Scientist: Our target is CNL1, a subunit of biogenesis of lysosome-related organelles complex 1 from the yeast family Saccharomycetaceae.

Its sequence is: MQDNSSHSRESASAGDDPLGIDKLTVDYDYLLYKMRDYVQSIQLDTTELCKKQNEVMVNGIIENTIDKNIAKFKELLEKCDTLENHYEMLNQLAIITDTFKERIAEAVNNYNSLKKGASKSK

The starting minibinder, 79 residues long, is: SKLMKKIAKLNLENQELFDEMYDKLSKAFDDYDEDEDGDPLELLDKIIEILRDGDKELRKVTKELKKVVKEAIEELENS

Modelled complex:
Amino acid sequence: MQDNSSHSRESASAGDDPLGIDKLTVDYDYLLYKMRDYVQSIQLDTTELCKKQNEVMVNGIIENTIDKNIAKFKELLEKCDTLENHYEMLNQLAIITDTFKERIAEAVNNYNSLKKGASKSK
Amino acid sequence: SKLMKKIAKLNLENQELFDEMYDKLSKAFDDYDEDEDGDPLELLDKIIEILRDGDKELRKVTKELKKVVKEAIEELENS
């Protein structure tokens, strides 16, 4: 009896669905997954930057054409641009994470407000 | 080859700074995964700090690296 009445109202305003706890949990896990994925992508691009820098050093020793050396430095510059874009994404990730903390705080505040309303009724 | 040495030094610094950030993130995730009572808000606070500190340092080094690479290109074009 109590469970059926509580289920109907708790489905609409229960701590799980009305407060968005299930969605928050899924979004939290997805956020952590995306963080690991982005960091791994940056690790791969950092390794590629090191490979390009080594190619520039080797070409500077073996190849004596100025144009080929300029082209290799321009490739290195392009990899630097790619890393800068990745670092901007890290900043966006920090902002998204900070916004996610606010969602958790809001859910806690909503729960406390419901609790205070019940106390006043008594 | 003075510019080449500077590029190598900055690339090494960039790699070391990223590895440092990566290690801090990996440790934070591992500590949270191992702690059955881990606080998800404390993990997010730690992640934000690591990302913001890492982003600031990595962007600074990468901007300097780009500047030196451009100087190297300009030197070759003028020779």

Where does it sit?

Colleague: Its two helices lie along a helical surface of the target, between Tyr28 and Ile104. Every structure here, like every gain, loss or tie, is a computed estimate rather than a measurement.

Scientist: Each candidate modifies the baseline, meaning the best design so far. Binder Arg52 grazes target Ala94 and Asp98, while Thr62 rests on target Cys80 and Glu84. Do Arg52Tyr and Thr62His make a better binder?

Colleague: No, predicted binding is about the same, so the baseline stays. Tyr52 meets target Leu90 and Ala94 and hydrogen-bonds to Asn91, while His62 shifts to target Leu83. Losses elsewhere, including binder Asn14's hydrogen bond to target Tyr87, may offset the gains.

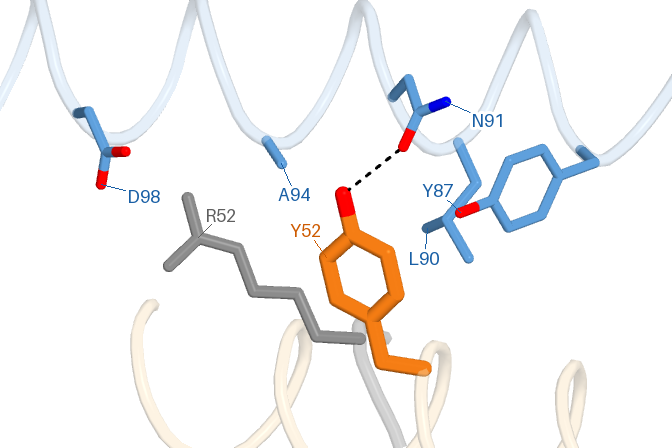
Arg52Tyr, with the old side chain gray, the new one orange, and target residues including Leu90, Asn91 and Ala94 blue. Dashes in these pictures mark polar contacts in a single prediction; a bond that most other predictions lack is treated as absent in the text.

Scientist: Binder Tyr22 touches target Val39 and Gln43, and Asp45 forms a salt bridge with target Lys101. Estimate whether Tyr22Trp with Asp45Gln improves, impairs or maintains binding.

Colleague: It likely impairs binding in the model. Trp22 adds target Gln40 and a hydrogen bond to Gln43, but Gln45 only hydrogen-bonds to the lysine. Losing the charge pair may cost more than the larger ring returns.

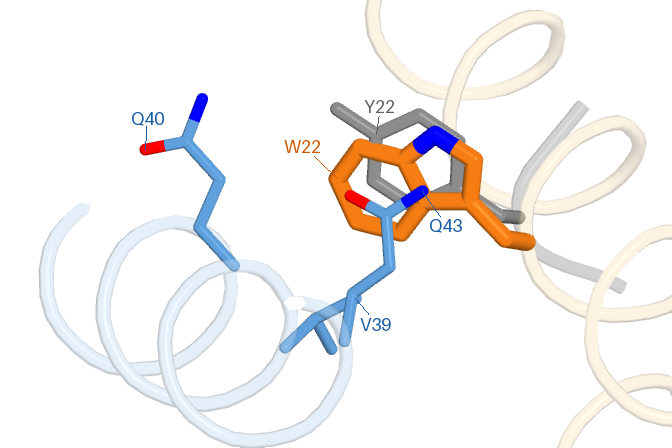
Tyr22Trp beside target Val39, Gln40 and Gln43.

Scientist: Binder Asn14 hydrogen-bonds to target Tyr87, and Val69 sits against target Phe73, Leu76 and Leu77. Are Asn14Glu and Val69Ile harmful or helpful to the complex?

Colleague: Helpful, by prediction, and both enter the baseline. Each keeps its partners, while binder Asn11 and Gln15 gain contact with target Cys50, and binder Phe18 with target Thr46. Isoleucine's extra carbon may fill the hydrophobic patch better, though either replacement could be responsible.

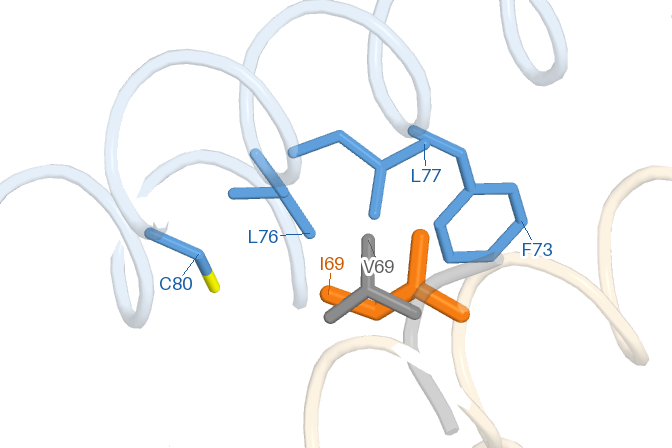
Val69Ile among target Phe73, Leu76, Leu77 and Cys80.

Scientist: Binder Leu43 touches target Leu32, and Leu65 touches target Cys80. Do Leu43Gly and Leu65Pro make a better binder?

Colleague: No, a far worse one is predicted, and no reliable arrangement of the complex emerges. Glycine removes a hydrophobic side chain and proline interrupts backbone hydrogen bonding, so the binder's second helix is probably destabilized.

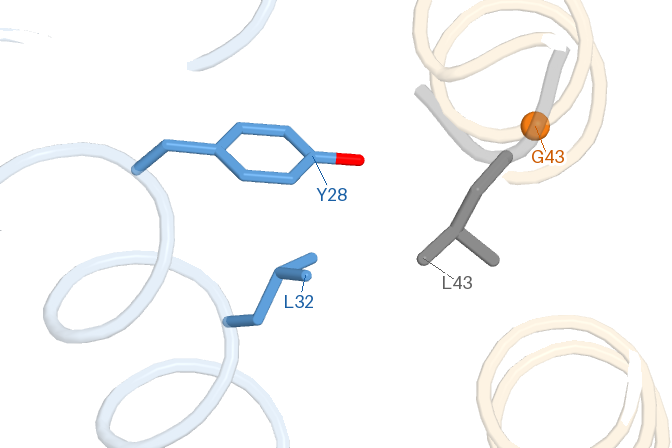
Leu43Gly near target Tyr28 and Leu32.

Scientist: Binder Tyr22 now contacts target Val39, Gln40 and Gln43, while Asp55 hardly reaches target Tyr87, Glu88 and Asn91. What is your estimate for Tyr22Phe with Asp55Arg?

Colleague: Predicted binding improves, and both are carried forward. Phe22 contacts target Val39, Ile42, Gln43, Thr46 and Leu90, suggesting that the ring settles into a more hydrophobic spot without its hydroxyl. Arg55 lies along target Tyr87, Glu88 and Asn91, forming a salt bridge with Glu88 where like charges previously faced each other. Both plausibly contribute.

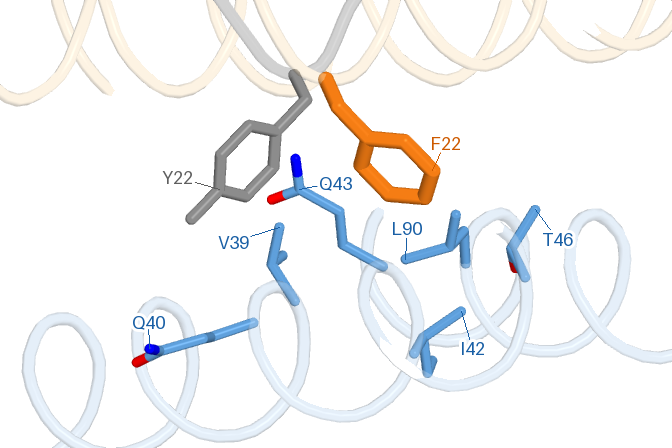
Tyr22Phe with target residues including Val39, Ile42, Thr46 and Leu90.

Scientist: Binder Leu43 leans on target Leu32, and Ile47 on target Met35. Are Leu43Asp and Ile47Ala harmful or helpful?

Colleague: Very harmful, the prediction says. Asp43 only brushes target Tyr28, and Ala47 scarcely reaches target Met35. A charge and a shortened side chain probably leave this greasy patch poorly covered.

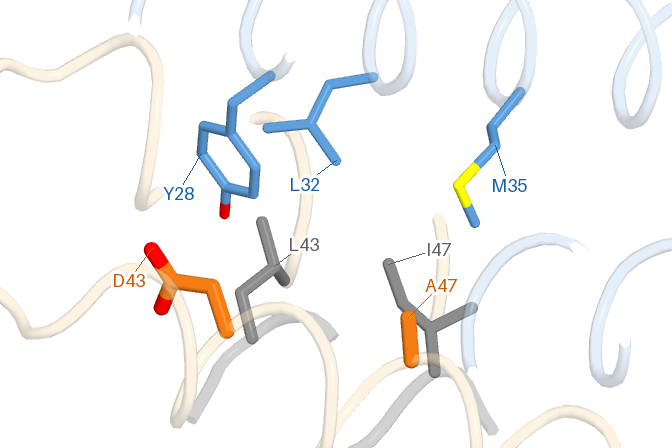
Leu43Asp and Ile47Ala opposite target Tyr28, Leu32 and Met35.

Scientist: Binder Asp33 pairs with target Arg36, and Leu51 nestles against target Leu90, Leu93 and Ala94. Do Asp33Glu and Leu51Lys make a better binder?

Colleague: No, a much worse one in the model. Glu33 preserves the salt bridge. Lys51 keeps target Leu90 and hydrogen-bonds to Asn91, but loses Leu93 and Ala94. Its charge in a hydrophobic spot is the likelier cause.

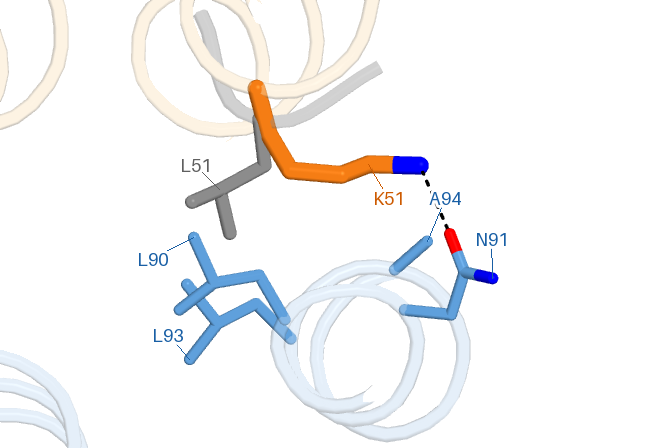
Leu51Lys beside target Leu90, Asn91, Leu93 and Ala94.

Scientist: Binder Leu25 contacts target Val39, and Arg59 lies against target Tyr87. Would Leu25Gln with Arg59Tyr improve, impair or maintain binding?

Colleague: It is expected to impair binding. Gln25 keeps target Val39 and hydrogen-bonds to the backbone of Met35, while Tyr59 touches target Glu84 and Tyr87. Burying a polar amide may be costly, and binder Gln15 also loses its hydrogen bond to target Asn54.

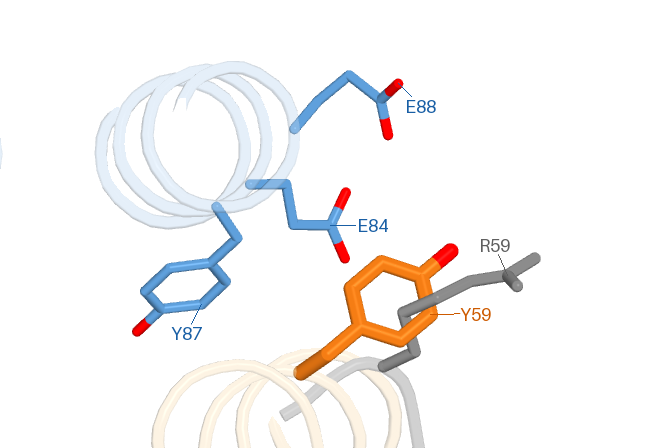
Arg59Tyr near target Glu84, Tyr87 and Glu88.

Scientist: Binder Glu14 now just skims target Gln53 and Leu83, whereas Leu44 contacts target Tyr28, Thr97 and Lys101. Do Glu14Ile and Leu44Lys harm or help the complex?

Colleague: They are predicted to harm it greatly, leaving no trustworthy pose to read contacts from. Leu44 bridges two stretches of the target, so a charge there may be disruptive, though the other replacement could contribute.

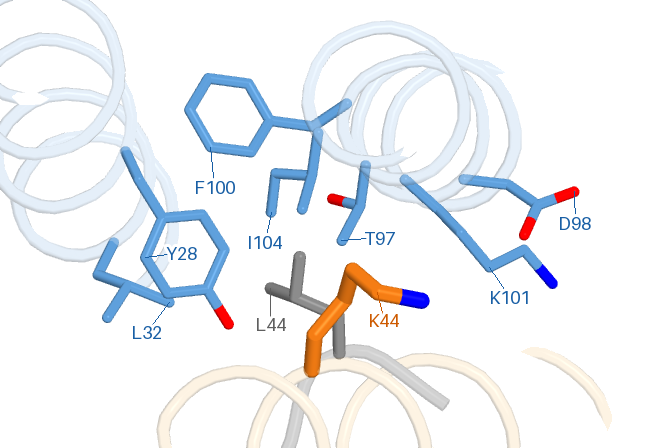
Leu44Lys with target residues including Tyr28, Thr97 and Lys101.

Scientist: Binder Leu25 touches target Val39, and Ala72 touches target Phe73. Do Leu25Ile and Ala72Leu make a better binder?

Colleague: Yes, by prediction, and this becomes the baseline. Both keep their partners. Elsewhere, binder Ala8, Glu14 and Glu77 pick up target Met57, Gln53 and Ile70 respectively, while binder Leu76 leaves target Phe73. Leucine may cover that ring better than alanine does, but the two replacements' effects cannot be separated.

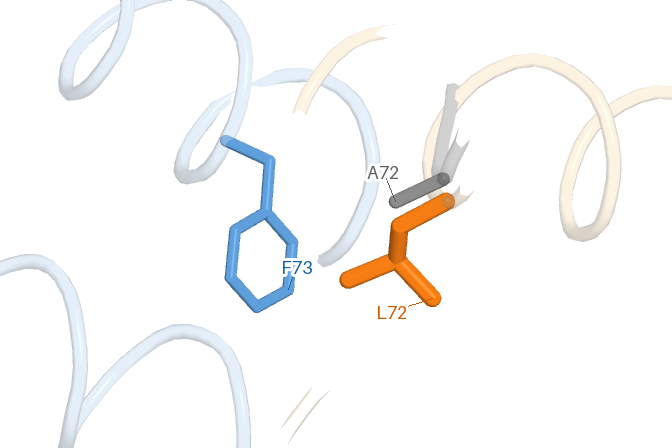
Ala72Leu beside target Phe73.

Scientist: Binder Ile7 contacts target Met57, and Pro40 rests on target Tyr28, with a backbone hydrogen bond to it. Estimate the effect of Ile7Gln with Pro40Ala.

Colleague: Modelled binding is severely impaired. Both keep their neighbours, but that hydrogen bond disappears, as does the one between binder Glu14 and target Gln53. Proline may shape the start of the second helix, and glutamine is probably a poorer partner for methionine.

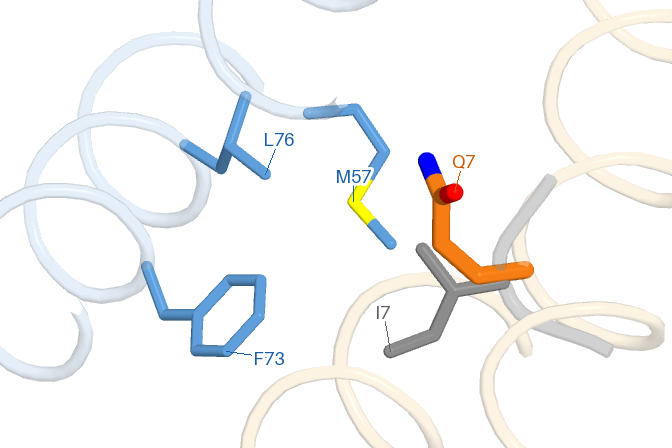
Ile7Gln near target Met57, Phe73 and Leu76.

Scientist: Binder Arg59 touches target Tyr87, and binder Ile73 touches target Phe73 and Lys74. Are Arg59Phe and Ile73Leu harmful or helpful?

Colleague: Strongly harmful in the prediction. Both retain their partners, with Phe59 adding target Glu84 and Leu73 adding target Ile70. Some packing is lost elsewhere, including binder Arg55 against target Glu88, but the contacts don't explain so large a drop.

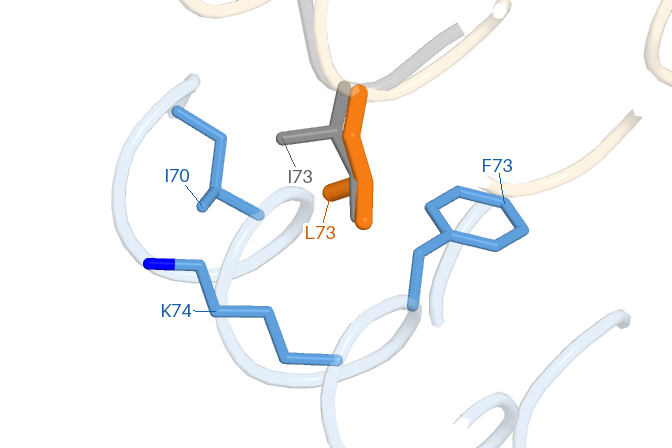
Ile73Leu beside target Ile70, Phe73 and Lys74.

Scientist: Binder Leu65 meets target Cys80, and binder Leu76 meets target Asn69 and Ile70. Do Leu65Val and Leu76Pro make a better binder?

Colleague: No, the computed result is far worse. Val65 still reaches the cysteine, but Pro76 trades its partners for target Ile66. Proline probably distorts the end of the helix, and valine also favors helices less than leucine does.

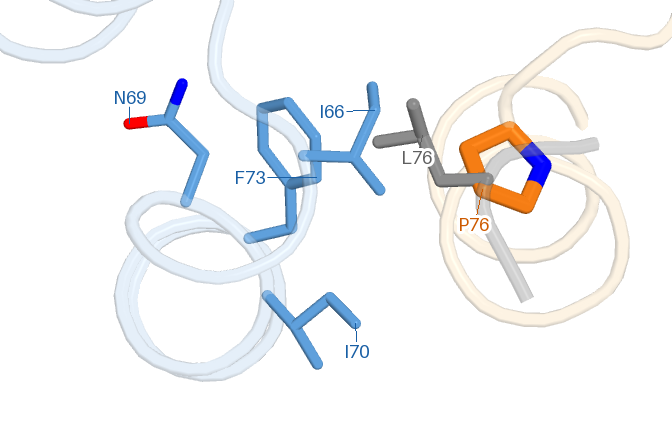
Leu76Pro with target Ile66, Asn69, Ile70 and Phe73.

Scientist: Binder Gln15 touches target Cys50 and hydrogen-bonds to Asn54, while Arg59 lies on target Tyr87. Would Gln15Ser with Arg59Ile improve, impair or maintain binding?

Colleague: A large impairment is predicted. Ile59 keeps the tyrosine contact, but Ser15 hardly reaches target Cys50 and no longer bonds to Asn54. Binder Asn11 and Glu14 lose hydrogen bonds too, suggesting that serine is too short to support this polar cluster.

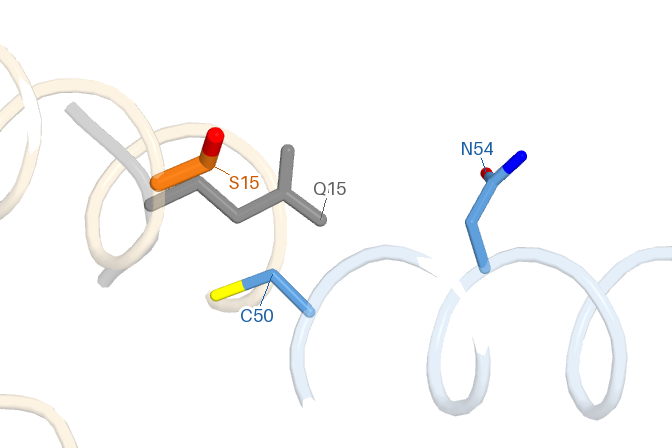
Gln15Ser opposite target Cys50 and Asn54.

Scientist: Binder Ile47 contacts target Met35, and Arg59 contacts target Tyr87. Is Ile47Leu with Arg59Phe harmful or helpful?

Colleague: Harmful, according to the model. Leu47 keeps the methionine, but Phe59 only grazes the tyrosine, and binder Ile48 loses target Ala94. Arginine may suit the nearby target acids Glu84 and Glu88 better than an uncharged side chain, although no candidate so far replaces it alone.

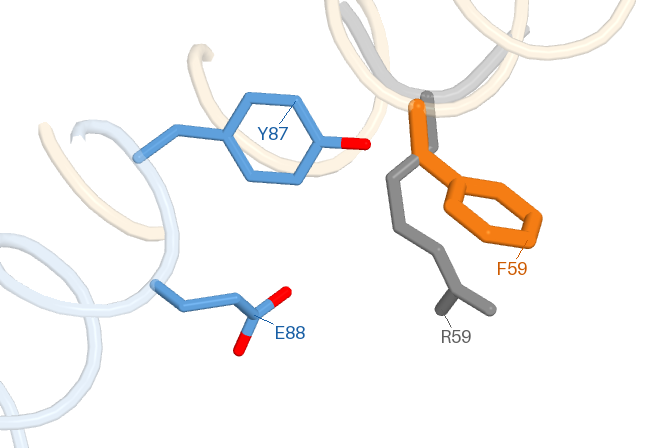
Arg59Phe near target Tyr87 and Glu88.

Scientist: Binder Phe22 contacts target Val39, Ile42, Gln43, Thr46 and Leu90, and Asp45 pairs with target Lys101. Do Phe22Leu and Asp45Leu make a better binder?

Colleague: No, predicted binding is much worse. Leu22 retains only target Gln43, and Leu45 touches the lysine without a salt bridge. Reduced packing and the missing charge pair probably both matter.

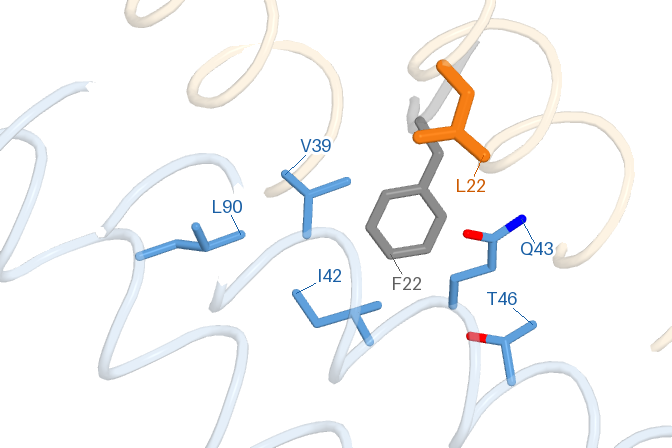
Phe22Leu among target Val39, Ile42, Gln43, Thr46 and Leu90.

Scientist: Binder Arg55 lies along target Tyr87 and Asn91 and forms a salt bridge with Glu88, while Thr62 touches target Glu84. How do you estimate Arg55His with Thr62Ile?

Colleague: It likely impairs modelled binding. His55 hydrogen-bonds to target Glu88 and keeps Asn91, but loses Tyr87 and the salt bridge. Ile62 adds target Cys80 and Tyr87, apparently without compensating.

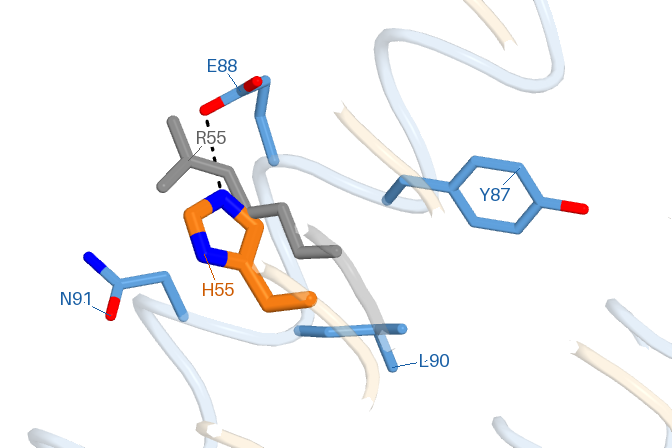
Arg55His beside target Tyr87, Glu88, Leu90 and Asn91.

Scientist: Which design is best overall?

Colleague: The one carrying Asn14Glu, Tyr22Phe, Leu25Ile, Asp55Arg, Val69Ile and Ala72Leu. It is predicted to bind far better than the start, with a confidently modelled interface.

Its sequence is: SKLMKKIAKLNLEEQELFDEMFDKISKAFDDYDEDEDGDPLELLDKIIEILRDGRKELRKVTKELKKVIKELIEELENS

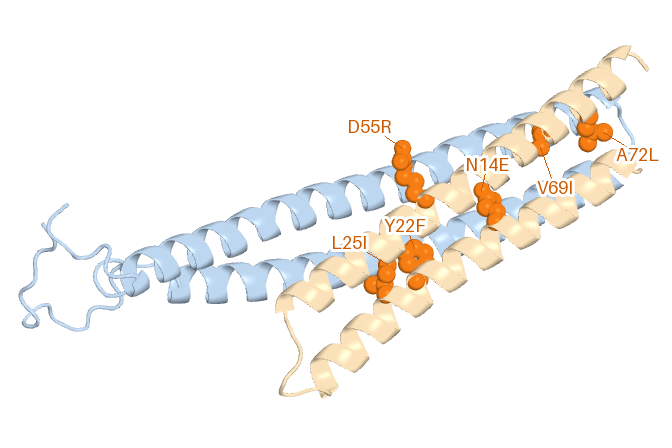
The whole final complex, with the target pale blue, the binder pale orange, and side chains that differ from the start as orange spheres.

Scientist: What does this target want from a binder?

Colleague: The predictions favor a long hydrophobic face on intact helices, though paired replacements leave individual roles inferred. That means phenylalanine at binder position 22, reaching target Ile42 and Leu90, and aliphatic side chains at 25, 43, 44, 47 and 51. Around target Phe73, they favor binder Ile69, Leu72 and Ile73, with binder Leu76 alongside.

They also favor matched polar groups: binder Asp45 facing target Lys101, Arg55 facing target Glu88, and Gln15 reaching target Asn54, with binder Pro40 and Arg59 retained. They disfavor charges in the hydrophobic face, shortened packing residues, broken salt bridges, and new glycines or prolines within the helices. Extra contacts alone are a poor guide when they come at the cost of these matches.